Designing a nanobody against a gammaproteobacterial RNA helicase

A charged protein surface is awkward to bind, because each charge buried at an interface gives up water and needs a partner in return. This site, on an RNA helicase from Gammaproteobacteria, mixed acidic and basic side chains across helices and loops, with little hydrophobic surface between them.

The target sequence was: MDPRLARMVLEAQKHGCVREAMIITSALSIQDPRERPMDKQQASDEKHRRFHDKESDFLAFVNLWNYLGEQQKALSSNQFRRQCRVDFLNYLRVREWQDIYTQLRQVVKELGIPVNSEPAEYREIHIALLTGLLSHIGMKDAEKQEYTGARNARFSIFPRLRVVQETTQVDHGC

The starting nanobody was: DVQLQASGGGSVQAGGSLRLSCVASQNIEIIYNLGWYRQVPGSQRERVALIQGSKTYYAGSVEGRFTISRDNAKNSIYLQMNNLKPEDSAVYYCRAHYGEYYWGQGTQVTVSS

Residues are numbered sequentially along each chain, without an antibody numbering scheme. All structures and effects described here were computed, and none was confirmed by experiment. Each candidate was compared with the baseline, the best design up to that point.

The first candidate carried p.Gly99Pro in CDR3, where glycine formed a backbone-to-backbone hydrogen bond with the target's Lys54. The result was a large predicted loss. No reliable binding arrangement emerged, perhaps because proline lacks an amide hydrogen and restricts the backbone.

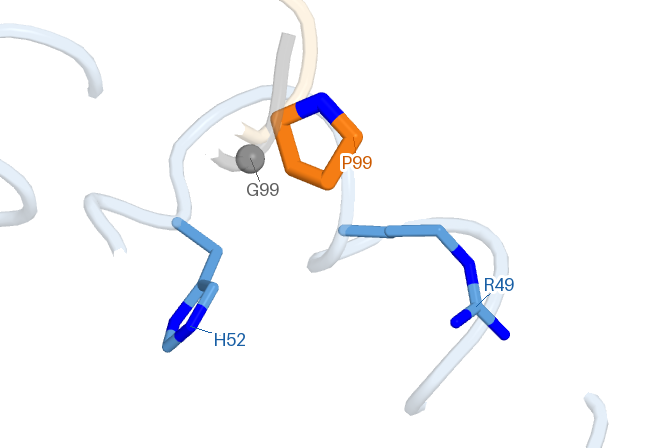
Close-up of p.Gly99Pro near target Arg49 and His52, with the old side chain gray, the new one orange and target residues blue. Each close-up shows one of several predicted models, with close polar atoms joined by dashes; the text counts only contacts that most of the models share.

In CDR2, p.Tyr57Gly was paired with p.Tyr58Phe. The binder's Tyr57 lay against the target's Glu118 and Pro119, while its Tyr58 only grazed Glu118. The calculation strongly disfavored the pair, and the placement became uncertain. Aromatic rings stack well on proline, so removing one was a plausible cause, though neither substitution was isolated.

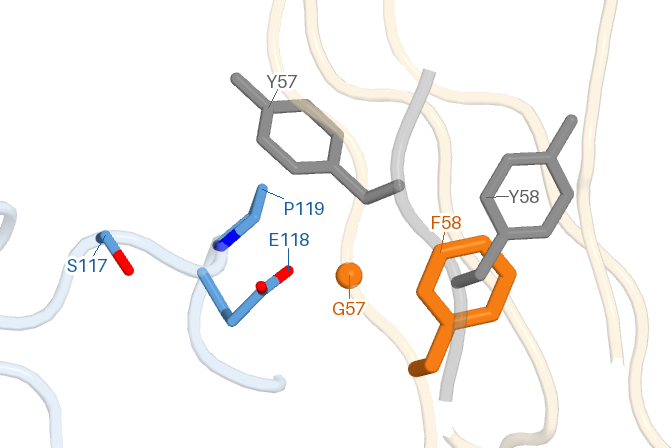
Substitutions p.Tyr57Gly and p.Tyr58Phe with target Ser117, Glu118 and Pro119.

The CDR3 substitution p.Arg95Gln replaced a salt bridge partner of the target's Glu121. It was predicted to impair binding. Glutamine made no stable contact, and the binder's Tyr37 also lost Glu121. New CDR3 hydrogen bonds to the target's His52 and Asp53 apparently could not compensate.

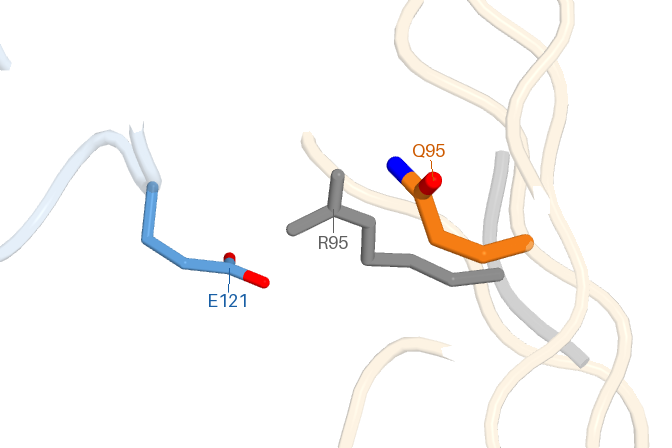
Substitution p.Arg95Gln with target Glu121.

Further along CDR3, p.Glu100Tyr changed a residue that rested on the target's Lys54 and paired with its charge. The predicted effect was negative. Tyrosine kept the packing but could not form the salt bridge, suggesting that the charge mattered, and the binder's Tyr101 slipped off the target's Leu59.

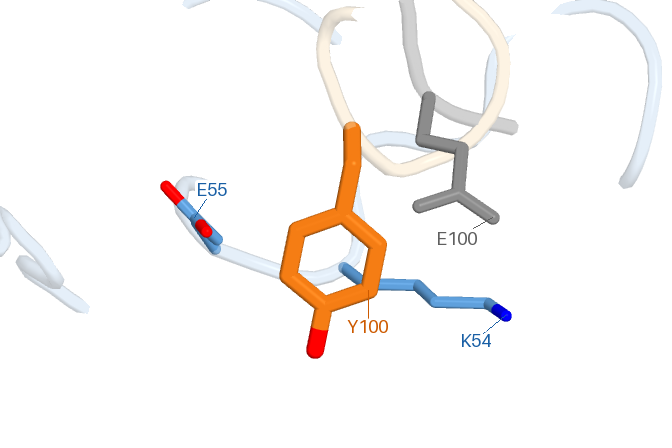
Substitution p.Glu100Tyr with target Lys54 and Glu55.

Next, p.Tyr57Gln accompanied p.Tyr58Phe, at the tyrosines that respectively covered the target's Glu118 and Pro119 and brushed Glu118. A large loss was predicted, with no dependable model of the complex. Glutamine may have been a poor stand-in for a ring, but the shared p.Tyr58Phe could also have been responsible.

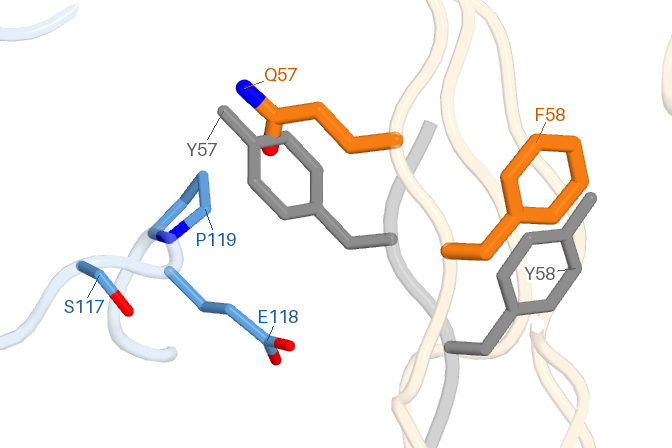
Substitutions p.Tyr57Gln and p.Tyr58Phe with target Ser117, Glu118 and Pro119.

Another CDR2 candidate combined p.Leu50Tyr and p.Ser54Gly. The leucine touched the target's Pro119, and the serine hydrogen-bonded to its Glu70. Together they were predicted to impair binding severely, leaving the nanobody's position unresolved. Crowding by tyrosine, loss of the serine hydroxyl, or both could have explained it.

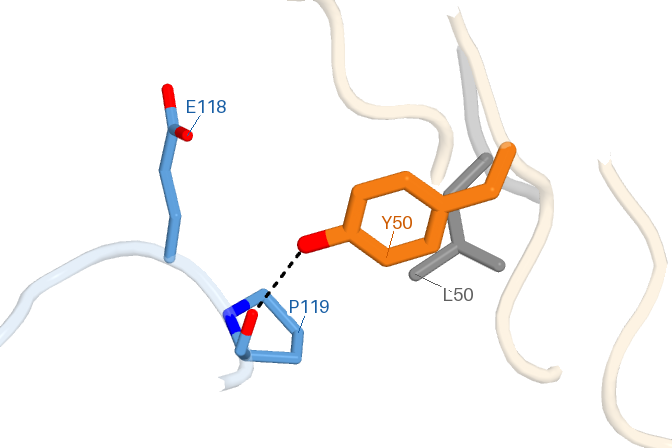
Substitution p.Leu50Tyr with target Glu118 and Pro119.

Then came p.Tyr32Gln in CDR1 with p.Arg95Tyr in CDR3. The binder's Tyr32 hydrogen-bonded to the backbone of the target's Asn66 and packed against Asn66, Tyr67 and Glu70; its Arg95 paired with Glu121. The calculation favored this candidate, which became the baseline. Yet Gln32 only skimmed the target's Arg50 and Tyr67, Tyr95 found no lasting partner, and the binder's Arg47 lost its salt bridge to Glu121. The contacts did not explain the gain.

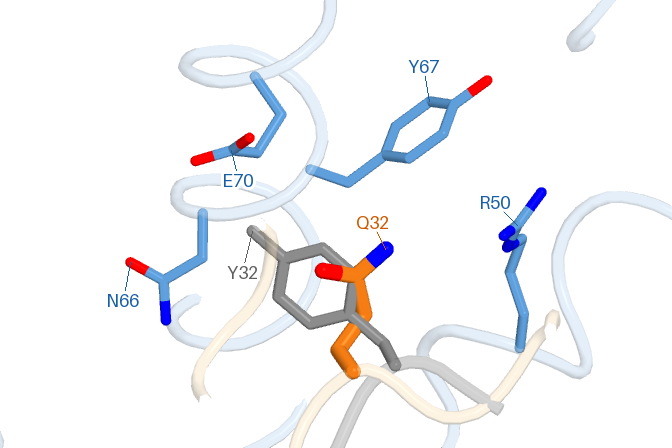
Substitution p.Tyr32Gln with target Arg50, Asn66, Tyr67 and Glu70.

On that baseline, p.Gln32Phe replaced the glutamine lying at the edge of the target's Arg50 and Tyr67. Predicted binding was essentially unchanged, so glutamine stayed. Phenylalanine restored packing on the target's Asn66, Tyr67 and Glu70, and the binder's Arg47 regained its salt bridge to Glu121. The binder's Glu63, however, approached the target's Glu118, and that repulsion may have offset the benefit.

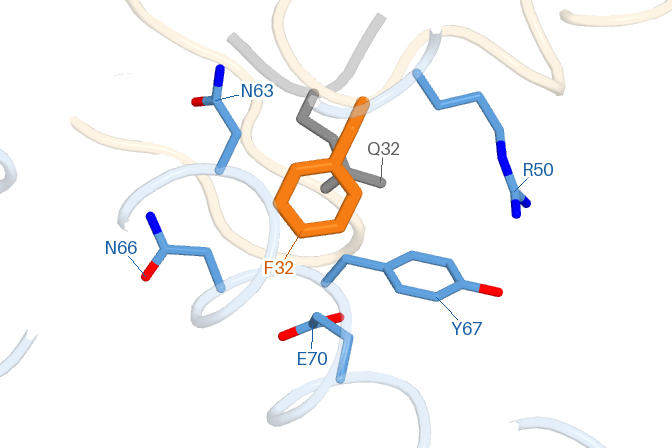
Substitution p.Gln32Phe with target Arg50, Asn63, Asn66, Tyr67 and Glu70.

The substitution p.Gly99Ser revisited the glycine whose backbone bonded to the target's Lys54. Its predicted effect was strongly negative, and no trustworthy complex was obtained. Serine has the amide hydrogen that proline lacks, so the two results together suggested a need for glycine's small size or backbone freedom.

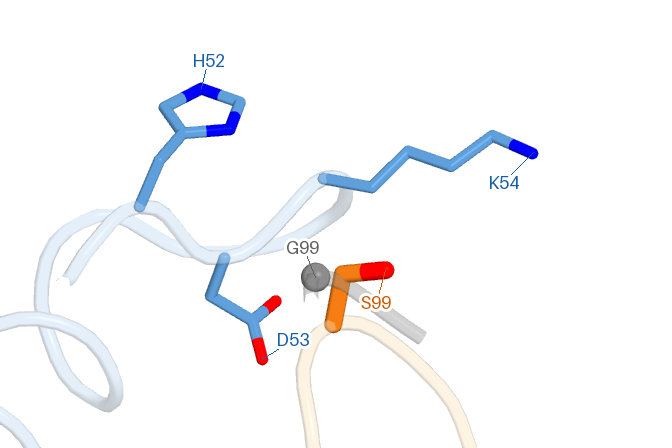
Substitution p.Gly99Ser with target His52, Asp53 and Lys54.

With p.Tyr95Arg, a tyrosine without a steady target contact reverted to arginine. This gave a predicted gain and was carried forward. The binder's Arg95 and Arg47 both formed salt bridges with the target's Glu121 again, the likely reason. The baseline now differed from the start only by p.Tyr32Gln, showing that this substitution was favored on its own.

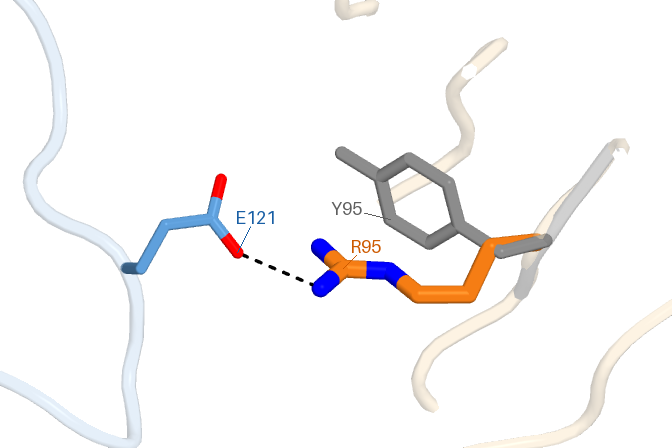
Substitution p.Tyr95Arg with target Glu121.

In CDR1, p.Ile30Asn and p.Ile31Phe replaced isoleucines that had no consistent contact with the target. The pair was predicted to improve binding and joined the baseline. Asn30 lightly touched the target's Arg50, while Phe31 made no stable contact. The benefit may have been indirect: the binder's Tyr98 settled against the target's Arg49 and Arg50, and its Tyr101 against Leu59, although its Arg47 lost a salt bridge to Glu118.

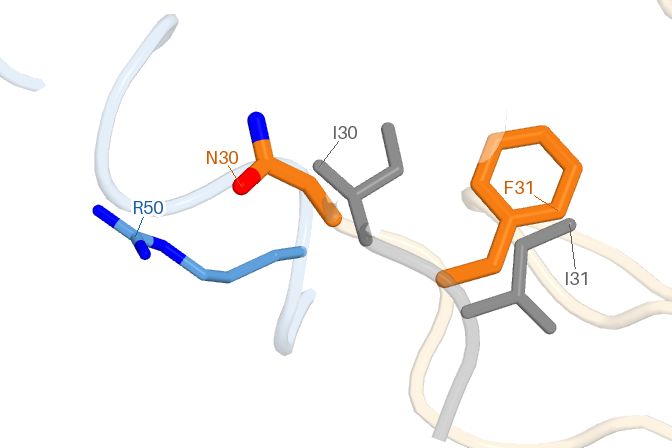
Substitutions p.Ile30Asn and p.Ile31Phe with target Arg50.

The CDR2 pair p.Gln52Leu and p.Tyr57Asn altered residues that both rested on the target's Pro119, with the tyrosine also covering Glu118. It was heavily disfavored by the calculation. Both replacements still reached Pro119, but Asn57 no longer packed on Glu118. That lost coverage may have mattered, though the leucine's share was unknown.

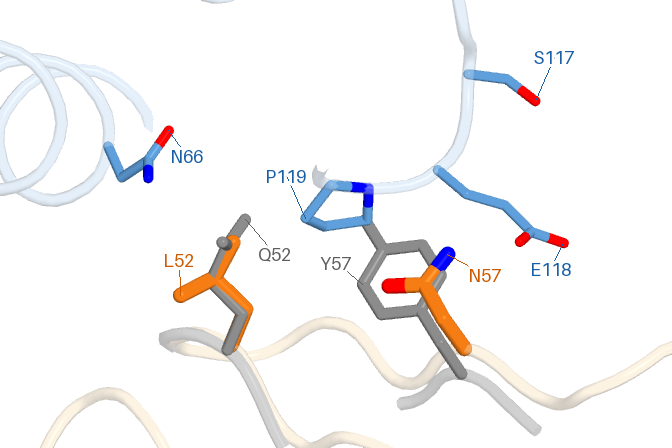
Substitutions p.Tyr57Asn and p.Gln52Leu with target Asn66, Ser117, Glu118 and Pro119.

Next, p.Arg95Ser exchanged the arginine paired with the target's Glu121 for a short, neutral residue. A predicted loss followed. Serine held no contact, and the binder's Tyr37 stopped packing on Glu121. Like glutamine and tyrosine, it probably fell short of arginine for lack of a positive charge.

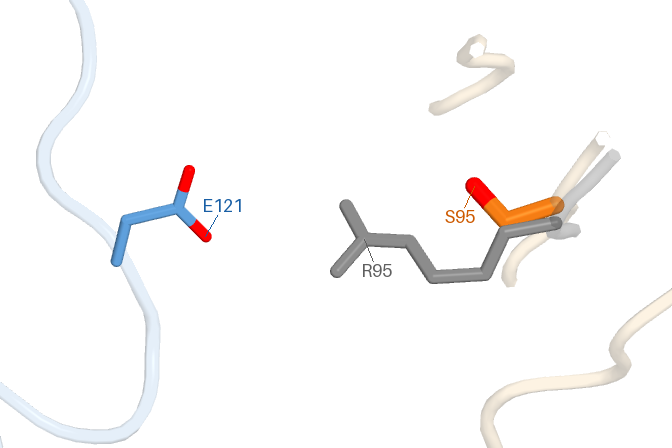
Substitution p.Arg95Ser with target Glu121.

The substitution p.Ser54Thr added a methyl group to the CDR2 serine that hydrogen-bonded to the target's Glu70 through backbone and side chain. The predicted effect was neutral, and serine was retained. Threonine preserved this bonding and added packing on Glu70, which seemed to contribute little.

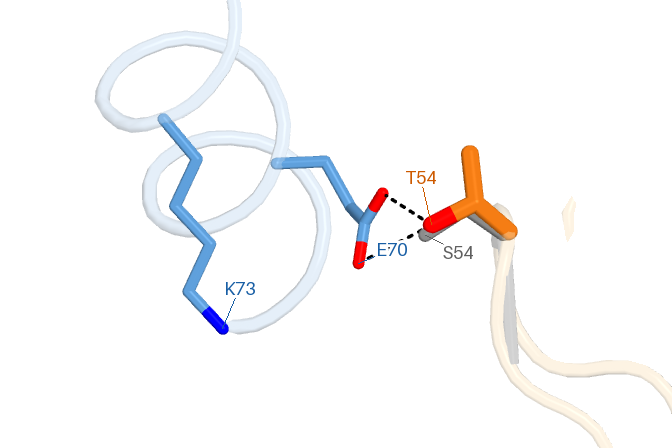
Substitution p.Ser54Thr with target Glu70 and Lys73.

With p.Leu50Glu, an acid replaced the leucine resting on the target's Pro119. The calculation disfavored it. Glutamate gave up that packing and sat near the target's Glu121, where repulsion probably outweighed the new contacts from the binder's Arg47 to Glu118 and Pro119.

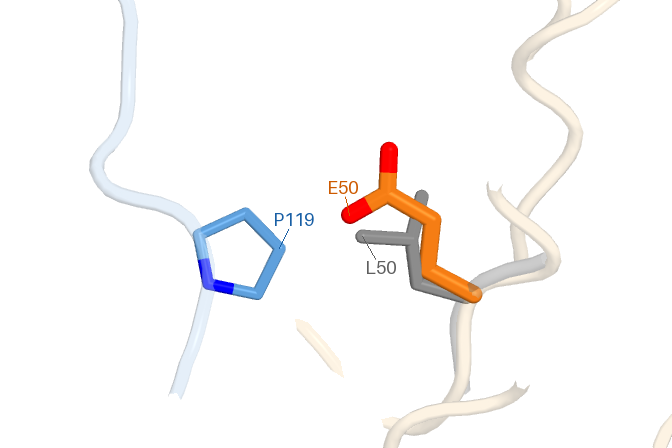
Substitution p.Leu50Glu with target Pro119.

Back in CDR1, p.Gln32Asp changed the glutamine that just reached the target's Arg50. The predicted effect was positive, making this the new baseline. Aspartate packed against Arg50 and formed a salt bridge with it, while the binder's Arg47 regained Glu118. A glancing contact had become a charge pair, which likely explained the gain.

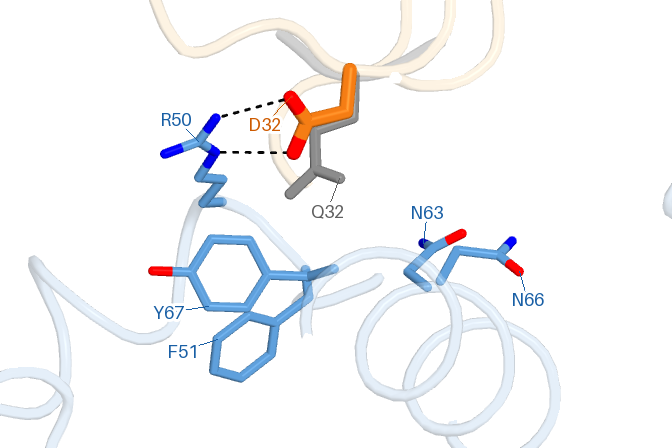
Substitution p.Gln32Asp with target Arg50, Phe51, Asn63, Asn66 and Tyr67.

The single substitution p.Tyr57Leu replaced the ring lying across the target's Glu118 and Pro119. It produced a large predicted loss. Leucine retained only Pro119, and the binder's Asn30 and Asp32 stopped packing on the target's Arg50. Hydrophobicity alone seemed insufficient: every candidate lacking Tyr57 fared much worse, consistent with a need for its broad, flat ring.

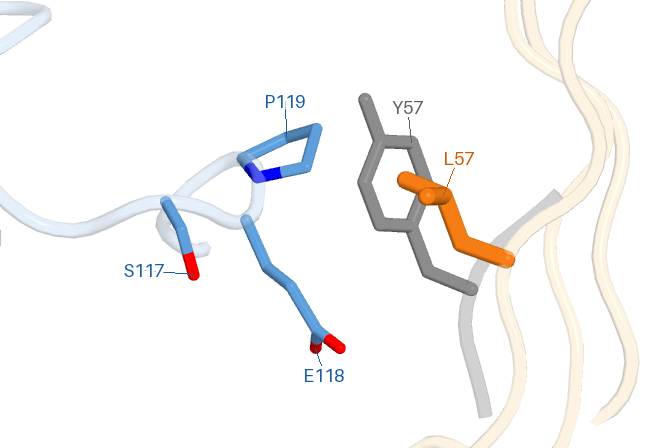
Substitution p.Tyr57Leu with target Ser117, Glu118 and Pro119.

The best design overall carried p.Ile30Asn, p.Ile31Phe and p.Tyr32Asp, all in CDR1. It showed a large predicted gain over the start, with a confidently modelled interface.

Its sequence was: DVQLQASGGGSVQAGGSLRLSCVASQNIENFDNLGWYRQVPGSQRERVALIQGSKTYYAGSVEGRFTISRDNAKNSIYLQMNNLKPEDSAVYYCRAHYGEYYWGQGTQVTVSS

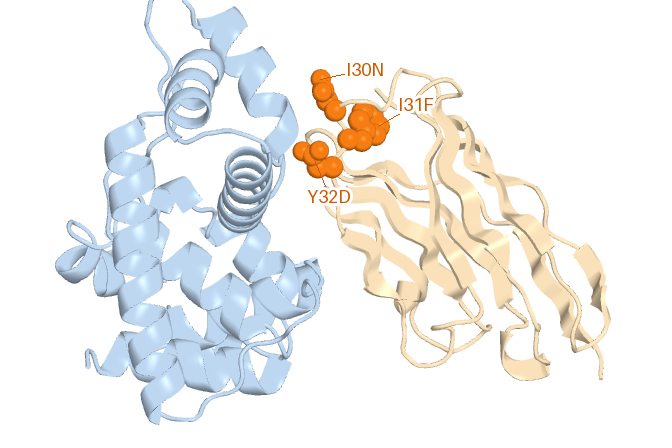
The final complex, with the target pale blue, the binder pale orange and side chains that differ from the start as orange spheres.

The predictions favored a binder that matched this target's charges locally. That meant aspartate at binder position 32 for the target's Arg50, glutamate at 100 for its Lys54, and arginine at 95 for its Glu121, which the framework residues Arg47 and Tyr37 also held. Around the target's Glu118 and Pro119, they favored tyrosine at binder position 57 and leucine at 50. Serine or threonine served at 54, facing the target's Glu70, and glycine was preferred at 99. The binder's Asn30 and Phe31 were supported only as a pair.

The changes to avoid, by the same predictions, were replacing the binder's Gly99 or Tyr57, removing the charge from its Arg95 or Glu100, and placing an acid beside the target's Glu121.